The target was a GxxExxY protein from Gemmatimonas sp., or possibly one domain of it.

Target sequence: MMDDSLTDGITADVVDASIQIHRDLGPGLLEWVYELPLKDEIERRGYVVERQKELPLTYRGRTLNHAFRMDLLVNGRILVEVKSSERPSRVHARELFTSLRIMRLPVGLVTNFGLDRMIDGSNRVTTQRFVP

The site lay along the N-terminal helical stretch from Ser5 to Asp16 and took in Arg44 to Val48, Asn75, Arg77 and the C-terminal loop. The binder was a nanobody, and both chains were numbered sequentially.

Starting sequence: QVQLQESGGGLVQPGGSLRLSCAASGTIISSRTLGWYRQAPGKERELVASIYGRSKTKYAESVEGRFTISRDNVKNTLYLQMNSLKPEDTAMYYCRDEVSGSWGQGTQVTVSS

Modelled complex:
């Protein structure tokens, strides 16, 4: 389990990367358009990033392969969901919380490129302190 | 499979210095998030120093200004330079690869007059 202050530093870097990409590309593109530039920028900043990693779900004793696909997974610990929506980011944060619990990941971040200001589109979610 | 081996611990007088090493295998450390942790008797394991991003560092408040984390990419080794050591720095020190979650076995540092 990663220390809270280290996690804060890494997520701040991810948010800053998303701000740069939002500034460069502008809002309103399809979600997948933002994923690769964001992955590349996070990697340029010195992190390991897995894109579109599929994870199985076990439900009622059955393993459902390919049940989940993560947008980005940073350092094997931080799930980053990429959105391009004008809807409030709190809806996406709730979905992210559920994904974190199922995948047993401690921290996630919504990066919503669909809003005018990227900072309004960024939400950090933890499995210990989620507040809807 | 990431494997980590710490070395360089020992007994030192207050005010002294030690350099801890963490030799890594199974990965190349140049682009990884890595950390030094310590655990004193009766306390929880705590982060002492980390290196993340390309060259960003973070230190526990209790060691800032005295400890320096670094890495040698040629030797694939993480270091912790510890200066101006105090008795409260006494602990088992561990290196960790934050990406895989792997720990080393630890090296004991004892600061005693």
């Amino acid at each position: 389990m990663m220390d809270d202050s280290l996690t804060d530093g890494i997520t701040a870097d991810v948010v800053d990367a998303s701000i740069q990409i939002h500034r460069d590309l502008g809002p309103g593109l399809l979600e997948w358009v933002y994923e690769l530039p964001l992955k590349d920028e996070i990697e340029r900043r010195g992190y390991v990033v897995e894109r579109q990693k599929e994870l199985p779900l076990t439900y009622r004793g059955r393993t459902l392969n390919h049940a989940f696909r993560m947008d980005l997974l940073v350092n094997g610990r931080i799930l980053v969901e990429v959105k391009s929506s004008e809807r409030p980011s709190r809806v996406h944060a709730r979905e992210l919380f559920t994904s974190l619990r199922i995948m047993r990941l401690p921290v996630g971040l919504v990066t919503n490129f669909g809003l005018d200001r990227m900072i309004d589109g960024s939400n950090r979610v933890t499995t210990q302190r989620f507040v809807p | 499979q990431v494997q980590l081996q710490e070395s360089g611990g020992g007994l030192v007088q207050p005010g002294g210095s030690l350099r801890l090493s963490c030799a890594a295998s199974g990965t190349i450390i140049s682009s990884r998030t890595l950390g030094w942790y310590r655990q004193a008797p009766g306390k929880e394991r705590e982060l002492v120093a980390s290196i993340y991003g390309r060259s960003k560092t973070k230190y526990a408040e209790s060691v800032e200004g005295r400890f320096t984390i670094s890495r040698d990419n040629v030797k694939n080794t993480l270091y912790l330079q510890m200066n101006s050591l105090k008795p409260e720095d006494t602990a088992m020190y561990y290196c960790r690869d934050e990406v895989s979650g792997s720990w080393g076995q630890g090296t004991q540092v004892t600061v005693s007059s």

All structures and changes in binding were computed predictions, and none was checked by experiment. Each step was compared with the template, the best design up to that point.

In the first step, Gly53Ser/Arg96Asn/Glu98Asp ranked worse than the starting design. In the template, binder Gly53 in CDR2 grazed target Arg45 to Tyr47. In CDR3, Arg96 hydrogen bonded to the backbone of target Met1 despite lying near the like-charged Arg77, and Glu98 rested on target Met2 and Leu6. The variant had no reliable pose, and the loss could not be assigned to one replacement.

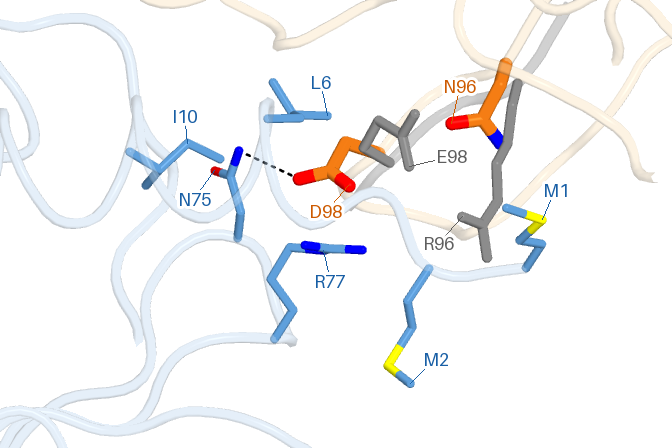
Glu98Asp and Arg96Asn near target Met1, Met2, Leu6 and Arg77, with old side chains gray, new ones orange and target residues blue. Only one of the repeated predictions is pictured each time, with dashes for its possible hydrogen bonds; the discussion ignores those that don't recur across predictions.

With Val99Ala alone, computed binding went down. The CDR3 valine had packed against target Val48 and Asn75, and the alanine variant could not be placed with confidence. In this background, the larger side chain may have helped to seat the loop.

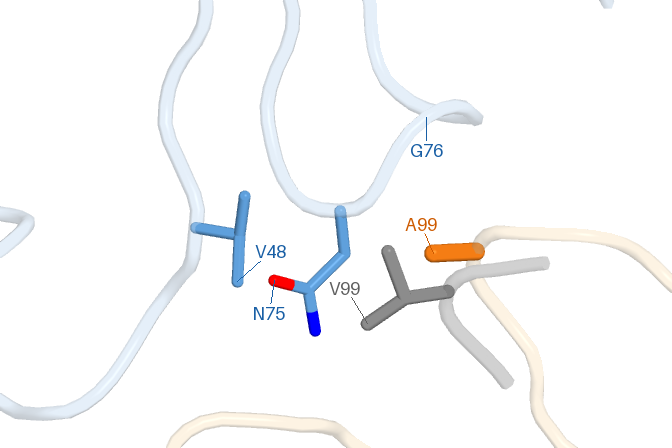
Val99Ala beside target Val48, Asn75 and Gly76.

Ser31Asp in CDR1 strengthened the modelled interaction and entered the template. Both residues only brushed target Gly46 and Tyr47. Elsewhere, binder Arg54 gained packing on target Gly46 but lost its backbone hydrogen bond to Arg45, and binder Tyr52 lost its packing on Tyr47. These contacts did not clearly explain the gain.

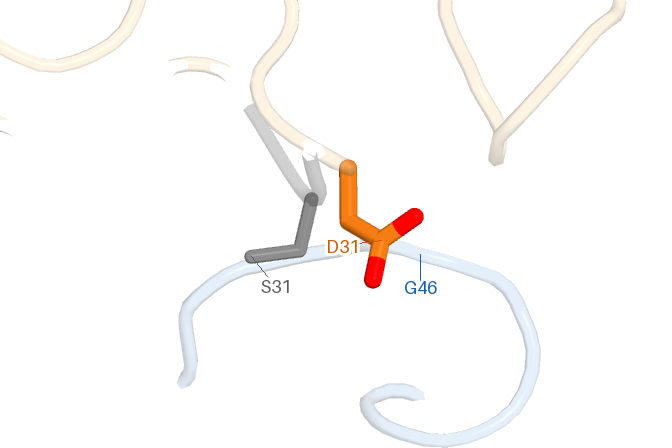
Ser31Asp beside target Gly46.

The CDR2 combination Ser50His/Tyr52Ser/Gly53Asp ranked far worse and yielded no dependable pose. Binder Ser50 had packed on target Leu6, and Tyr52 on Leu6 and Gly9. Removing the aromatic ring, adding bulk beside Leu6 or placing an acid near target Asp13 could each have contributed.

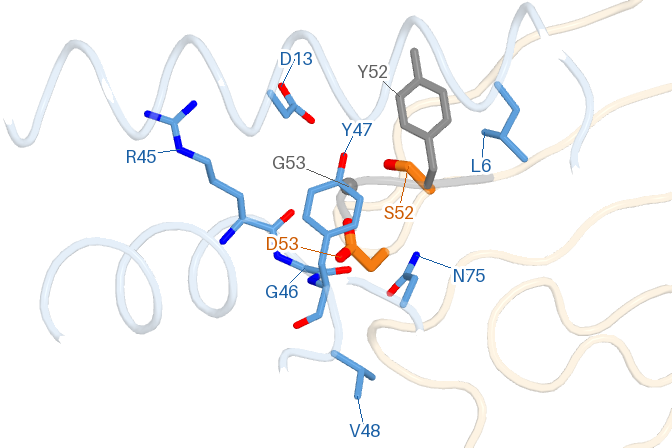
Gly53Asp and Tyr52Ser laid onto the template pose, near target Leu6, Asp13 and Arg45 to Val48.

Glu98Asp, now made alone, raised computed binding and was carried forward. The glutamate had lain against hydrophobic target Met2 and Leu6, whereas the aspartate hydrogen bonded to target Asn75 and packed on Arg77, forming a salt bridge with it. The shorter side chain apparently placed the carboxylate among suitable polar partners, outweighing the loss of the hydrogen bond from binder Arg96 to target Met1.

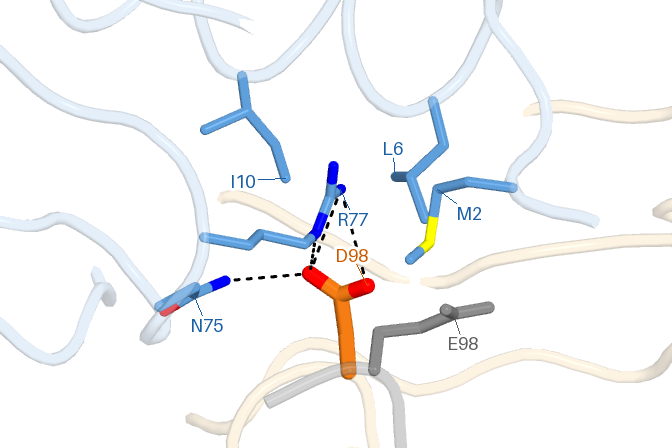
Glu98Asp among target Met2, Leu6, Ile10, Asn75 and Arg77.

Ser50Gly left the ranking essentially unchanged and was not kept. Packing on target Leu6 dwindled to a marginal touch, which suggested that this CDR2 serine contributed little.

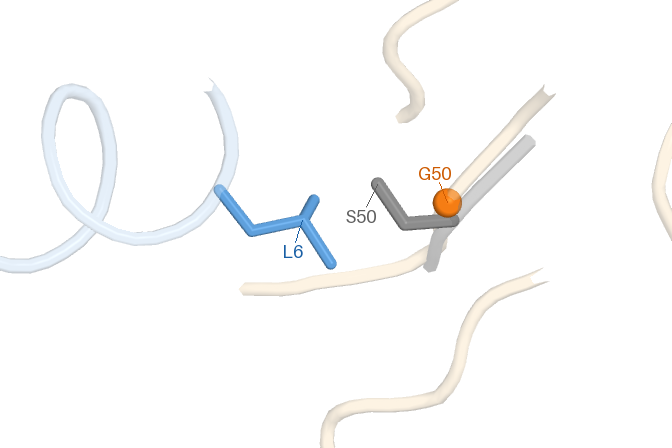
Ser50Gly beside target Leu6.

Val99Ala, repeated on the template carrying Asp31 and Asp98, ranked better and was retained. Alanine still packed on target Val48 and Asn75, and binder Arg54 gained packing on target Arg45. The contrast with the second step showed a dependence on background. One possibility was that, with Asp98 anchoring CDR3, a smaller neighbor let the binder settle more favorably.

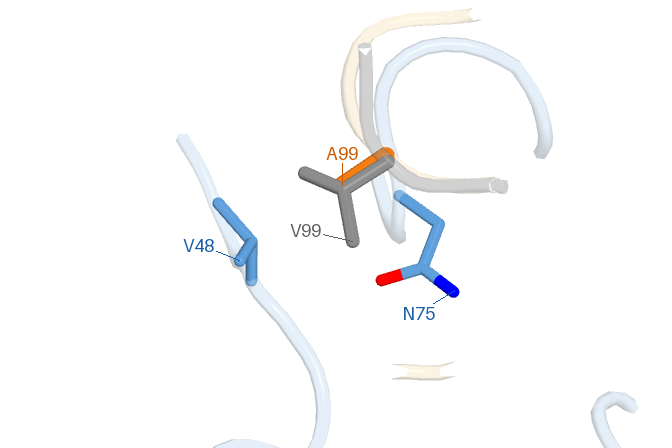
Val99Ala beside target Val48 and Asn75.

Gly53Met/Lys56Tyr/Asp98Ser made the modelled interaction much weaker. The template's backbone hydrogen bond from Gly53 to target Tyr47 disappeared, as did the salt bridges from Lys56 to target Asp13 and from Asp98 to target Arg77. The binder took a different pose, with Met53 on target Ile19 and Arg23, Tyr56 on Arg117 and Ile119, and Ser98 hydrogen bonded to Asp13. Losing these charge pairs together may have released it from the original site.

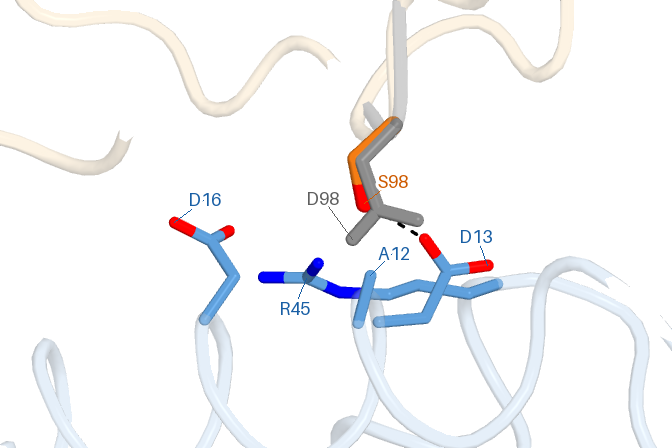
Asp98Ser near target Ala12, Asp13, Asp16 and Arg45, with the old binder laid onto the variant's pose.

Computed binding stayed about level with Ile28Thr, which was not adopted. Neither side chain at this CDR1 position made lasting contact with the target.

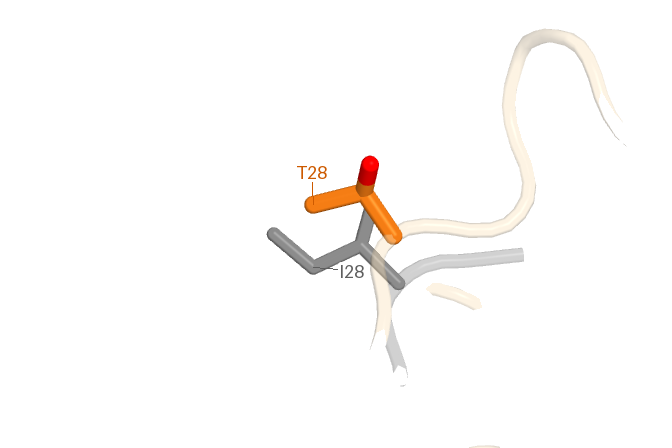
Ile28Thr, with no target residue close enough to be drawn.

Tyr52Leu was much less likely to bind, by the model. Leucine kept the tyrosine's packing on target Leu6 and Gly9 and also reached Ile10. However, the hydrogen bonds from binder Thr33 to target Asn75 and from binder Gly53 to target Tyr47 were lost, along with the packing of Ser50 on Leu6. Hydrophobic contact alone thus seemed insufficient. The flat ring, lying over a glycine in the helix, probably also held neighboring binder residues in position.

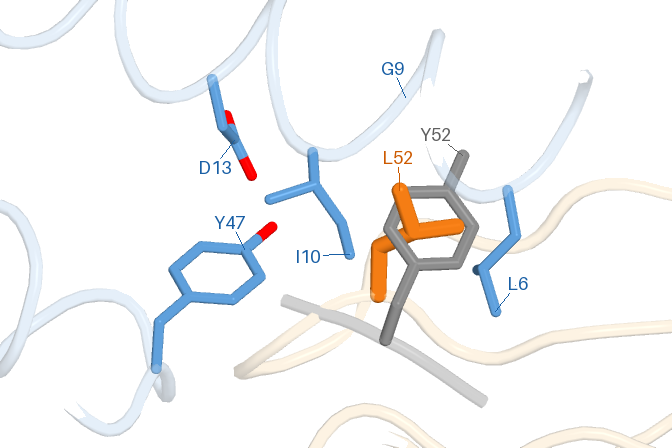
Tyr52Leu near target Leu6, Gly9, Ile10, Asp13 and Tyr47.

Thr33Ser/Ser55Gly/Ala99Val lowered computed binding sharply and left the pose uncertain. Binder Thr33 in CDR1 had packed on target Leu6 and hydrogen bonded to Asn75, while Ser55 in CDR2 had no stable partner. Restoring valine beside target Val48 undid an earlier gain, but a lost methyl group at 33 or a more flexible CDR2 could also have mattered.

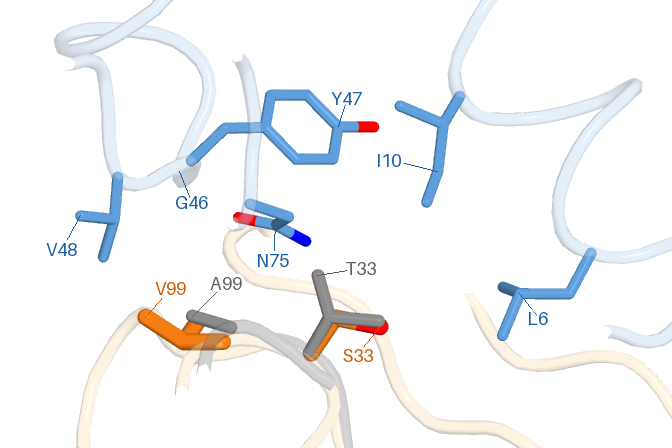
Thr33Ser and Ala99Val laid onto the template pose, near target Leu6, Ile10, Val48 and Asn75.

The reversion Asp98Glu ranked far worse. Glutamate packed on target Leu6 and gave up the aspartate's bonds to Asn75 and Arg77. The pose shifted, and binder Arg96 lost its packing on target Met2. Since the charge was unchanged, side-chain length appeared decisive.

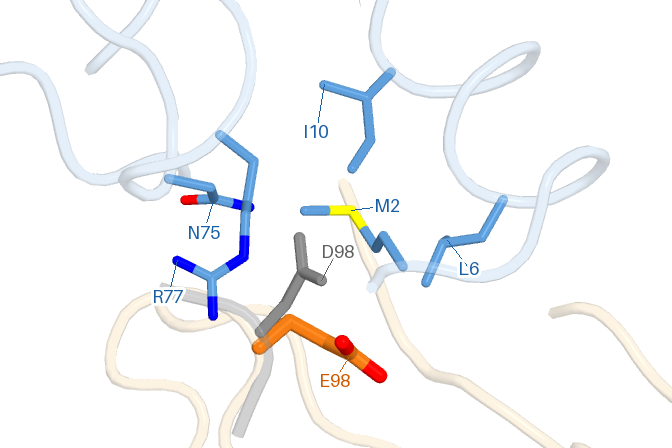
Asp98Glu among target Met2, Leu6, Ile10, Asn75 and Arg77.

With Thr33Ala/Gly53Trp/Arg96Trp, the modelled interaction became stronger, and the variant became the template. The pose shifted, and Ala33 packed on target Ile10 in place of the threonine's contacts with Leu6 and Asn75. Trp53 exchanged the glycine's backbone hydrogen bond to target Tyr47 for packing on Arg45, whose long side chain can suit an aromatic ring. Trp96 packed on target Phe130 and Pro132, whereas the arginine had rested on Met2 close to the positive Arg77.

In the same variant, binder Arg32 gained packing on target Gly46 and framework Tyr37 on Pro132, while framework Leu47 moved from target Asp3 to Ser5. Binder Ser50 no longer packed on Leu6, and Arg54 lost a hydrogen bond to the backbone of target Arg44. New aromatic packing and relief of charge repulsion plausibly contributed, although no replacement was tested alone.

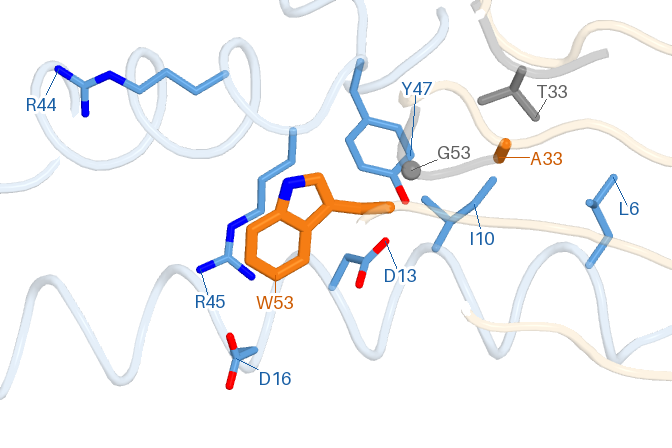
Thr33Ala and Gly53Trp near target Leu6, Ile10, Asp13, Arg44, Arg45 and Tyr47.

Ala99Tyr ranked about equal to the template, so alanine stayed. In the shifted pose, alanine only skimmed target Gly46, Val48 and Asn75, whereas tyrosine packed on Gly46, Tyr47 and Val48. The position evidently had room for a ring, but the added contact brought no predicted benefit.

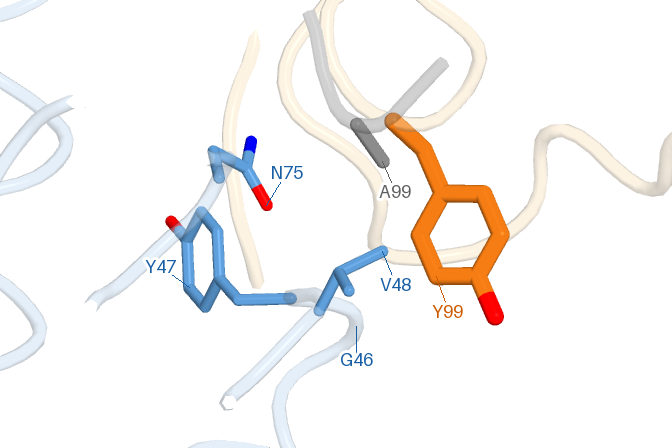
Ala99Tyr beside target Gly46, Tyr47, Val48 and Asn75.

Computed binding fell steeply with Leu34Ile/Lys58His/Asp98Leu, and no credible pose emerged. Binder Leu34 in CDR1 had only grazed target Leu6, and Lys58 in CDR2 had only grazed Asp8 and Gly9. Asp98, by contrast, had packed on target Leu6 and Ile10 while bonding to Asn75 and Arg77. Leucine could not supply those polar bonds, making it the likeliest cause, though its effect was not isolated.

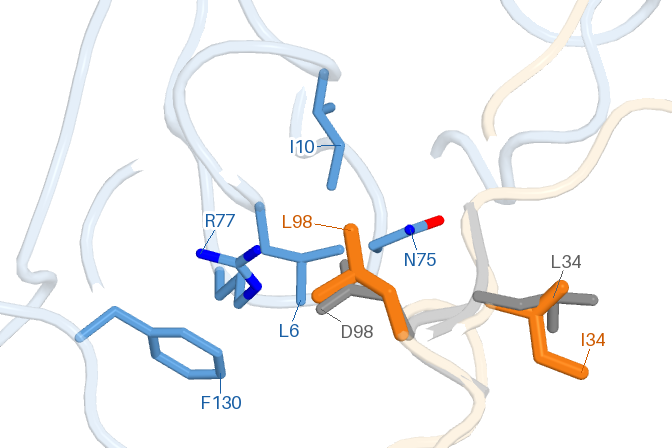
Asp98Leu and Leu34Ile laid onto the template pose, near target Leu6, Ile10, Asn75, Arg77 and Phe130.

Asp98Gly alone was far less likely to bind, by the model, and also lacked a trustworthy pose. Glycine removed the packing, hydrogen bond and salt bridge together, and may have loosened CDR3. This supported the view of Asp98 as an anchor.

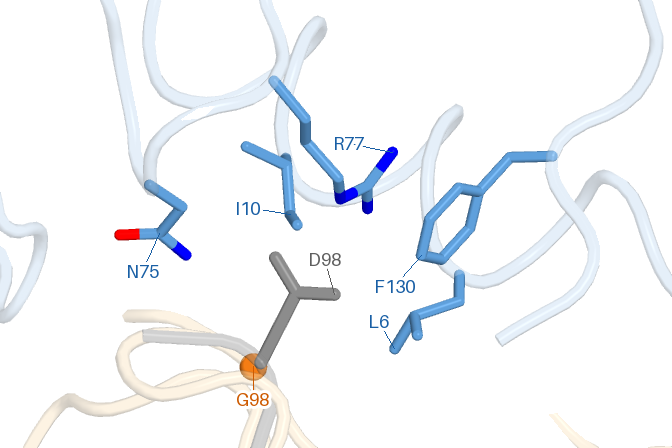
Asp98Gly laid onto the template pose, near target Leu6, Ile10, Asn75, Arg77 and Phe130.

The best design overall carried Ser31Asp/Thr33Ala/Gly53Trp/Arg96Trp/Glu98Asp/Val99Ala. It ranked far better than the start, and its interface was predicted with confidence.

Final sequence: QVQLQESGGGLVQPGGSLRLSCAASGTIISDRALGWYRQAPGKERELVASIYWRSKTKYAESVEGRFTISRDNVKNTLYLQMNSLKPEDTAMYYCWDDASGSWGQGTQVTVSS

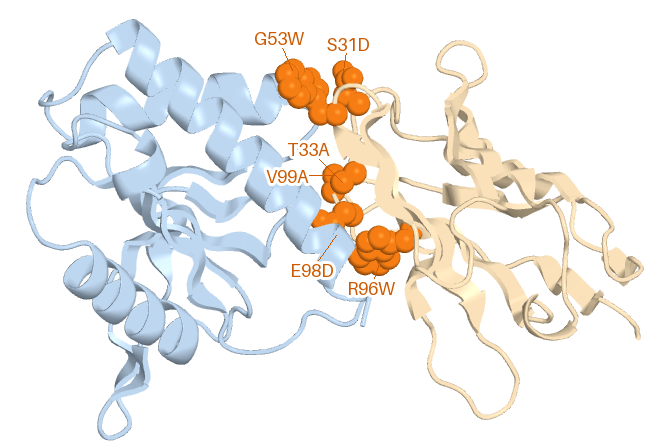
The final complex, with the target pale blue, the binder pale orange and side chains that differ from the start as orange spheres.

The predictions favored a binder that covered target Leu6, Gly9 and Ile10 and held that patch with polar bonds at its edges. The clearest preferences were for a short acid, aspartate, at binder position 98 to engage target Asn75 and Arg77, and for tyrosine at 52, which lay on the helix and finally also hydrogen bonded to the backbone of Leu6. A small residue at 33, tryptophan at 53 against target Arg45 and tryptophan at 96 against Phe130 and Pro132 were favored as a set. Binder Lys56 and Glu44 formed salt bridges with target Asp13 and Arg129, and framework Tyr37 and Trp103 packed on Pro132, although none was tested singly.

Aspartate was preferred to serine at 31 for unclear reasons, and alanine or tyrosine served at 99 once Asp98 was present. The replacements at 28 and 50 made singly had little effect. The predictions argued most strongly against lengthening or removing the acidic side chain at 98 and against exchanging the ring at 52 for an aliphatic group.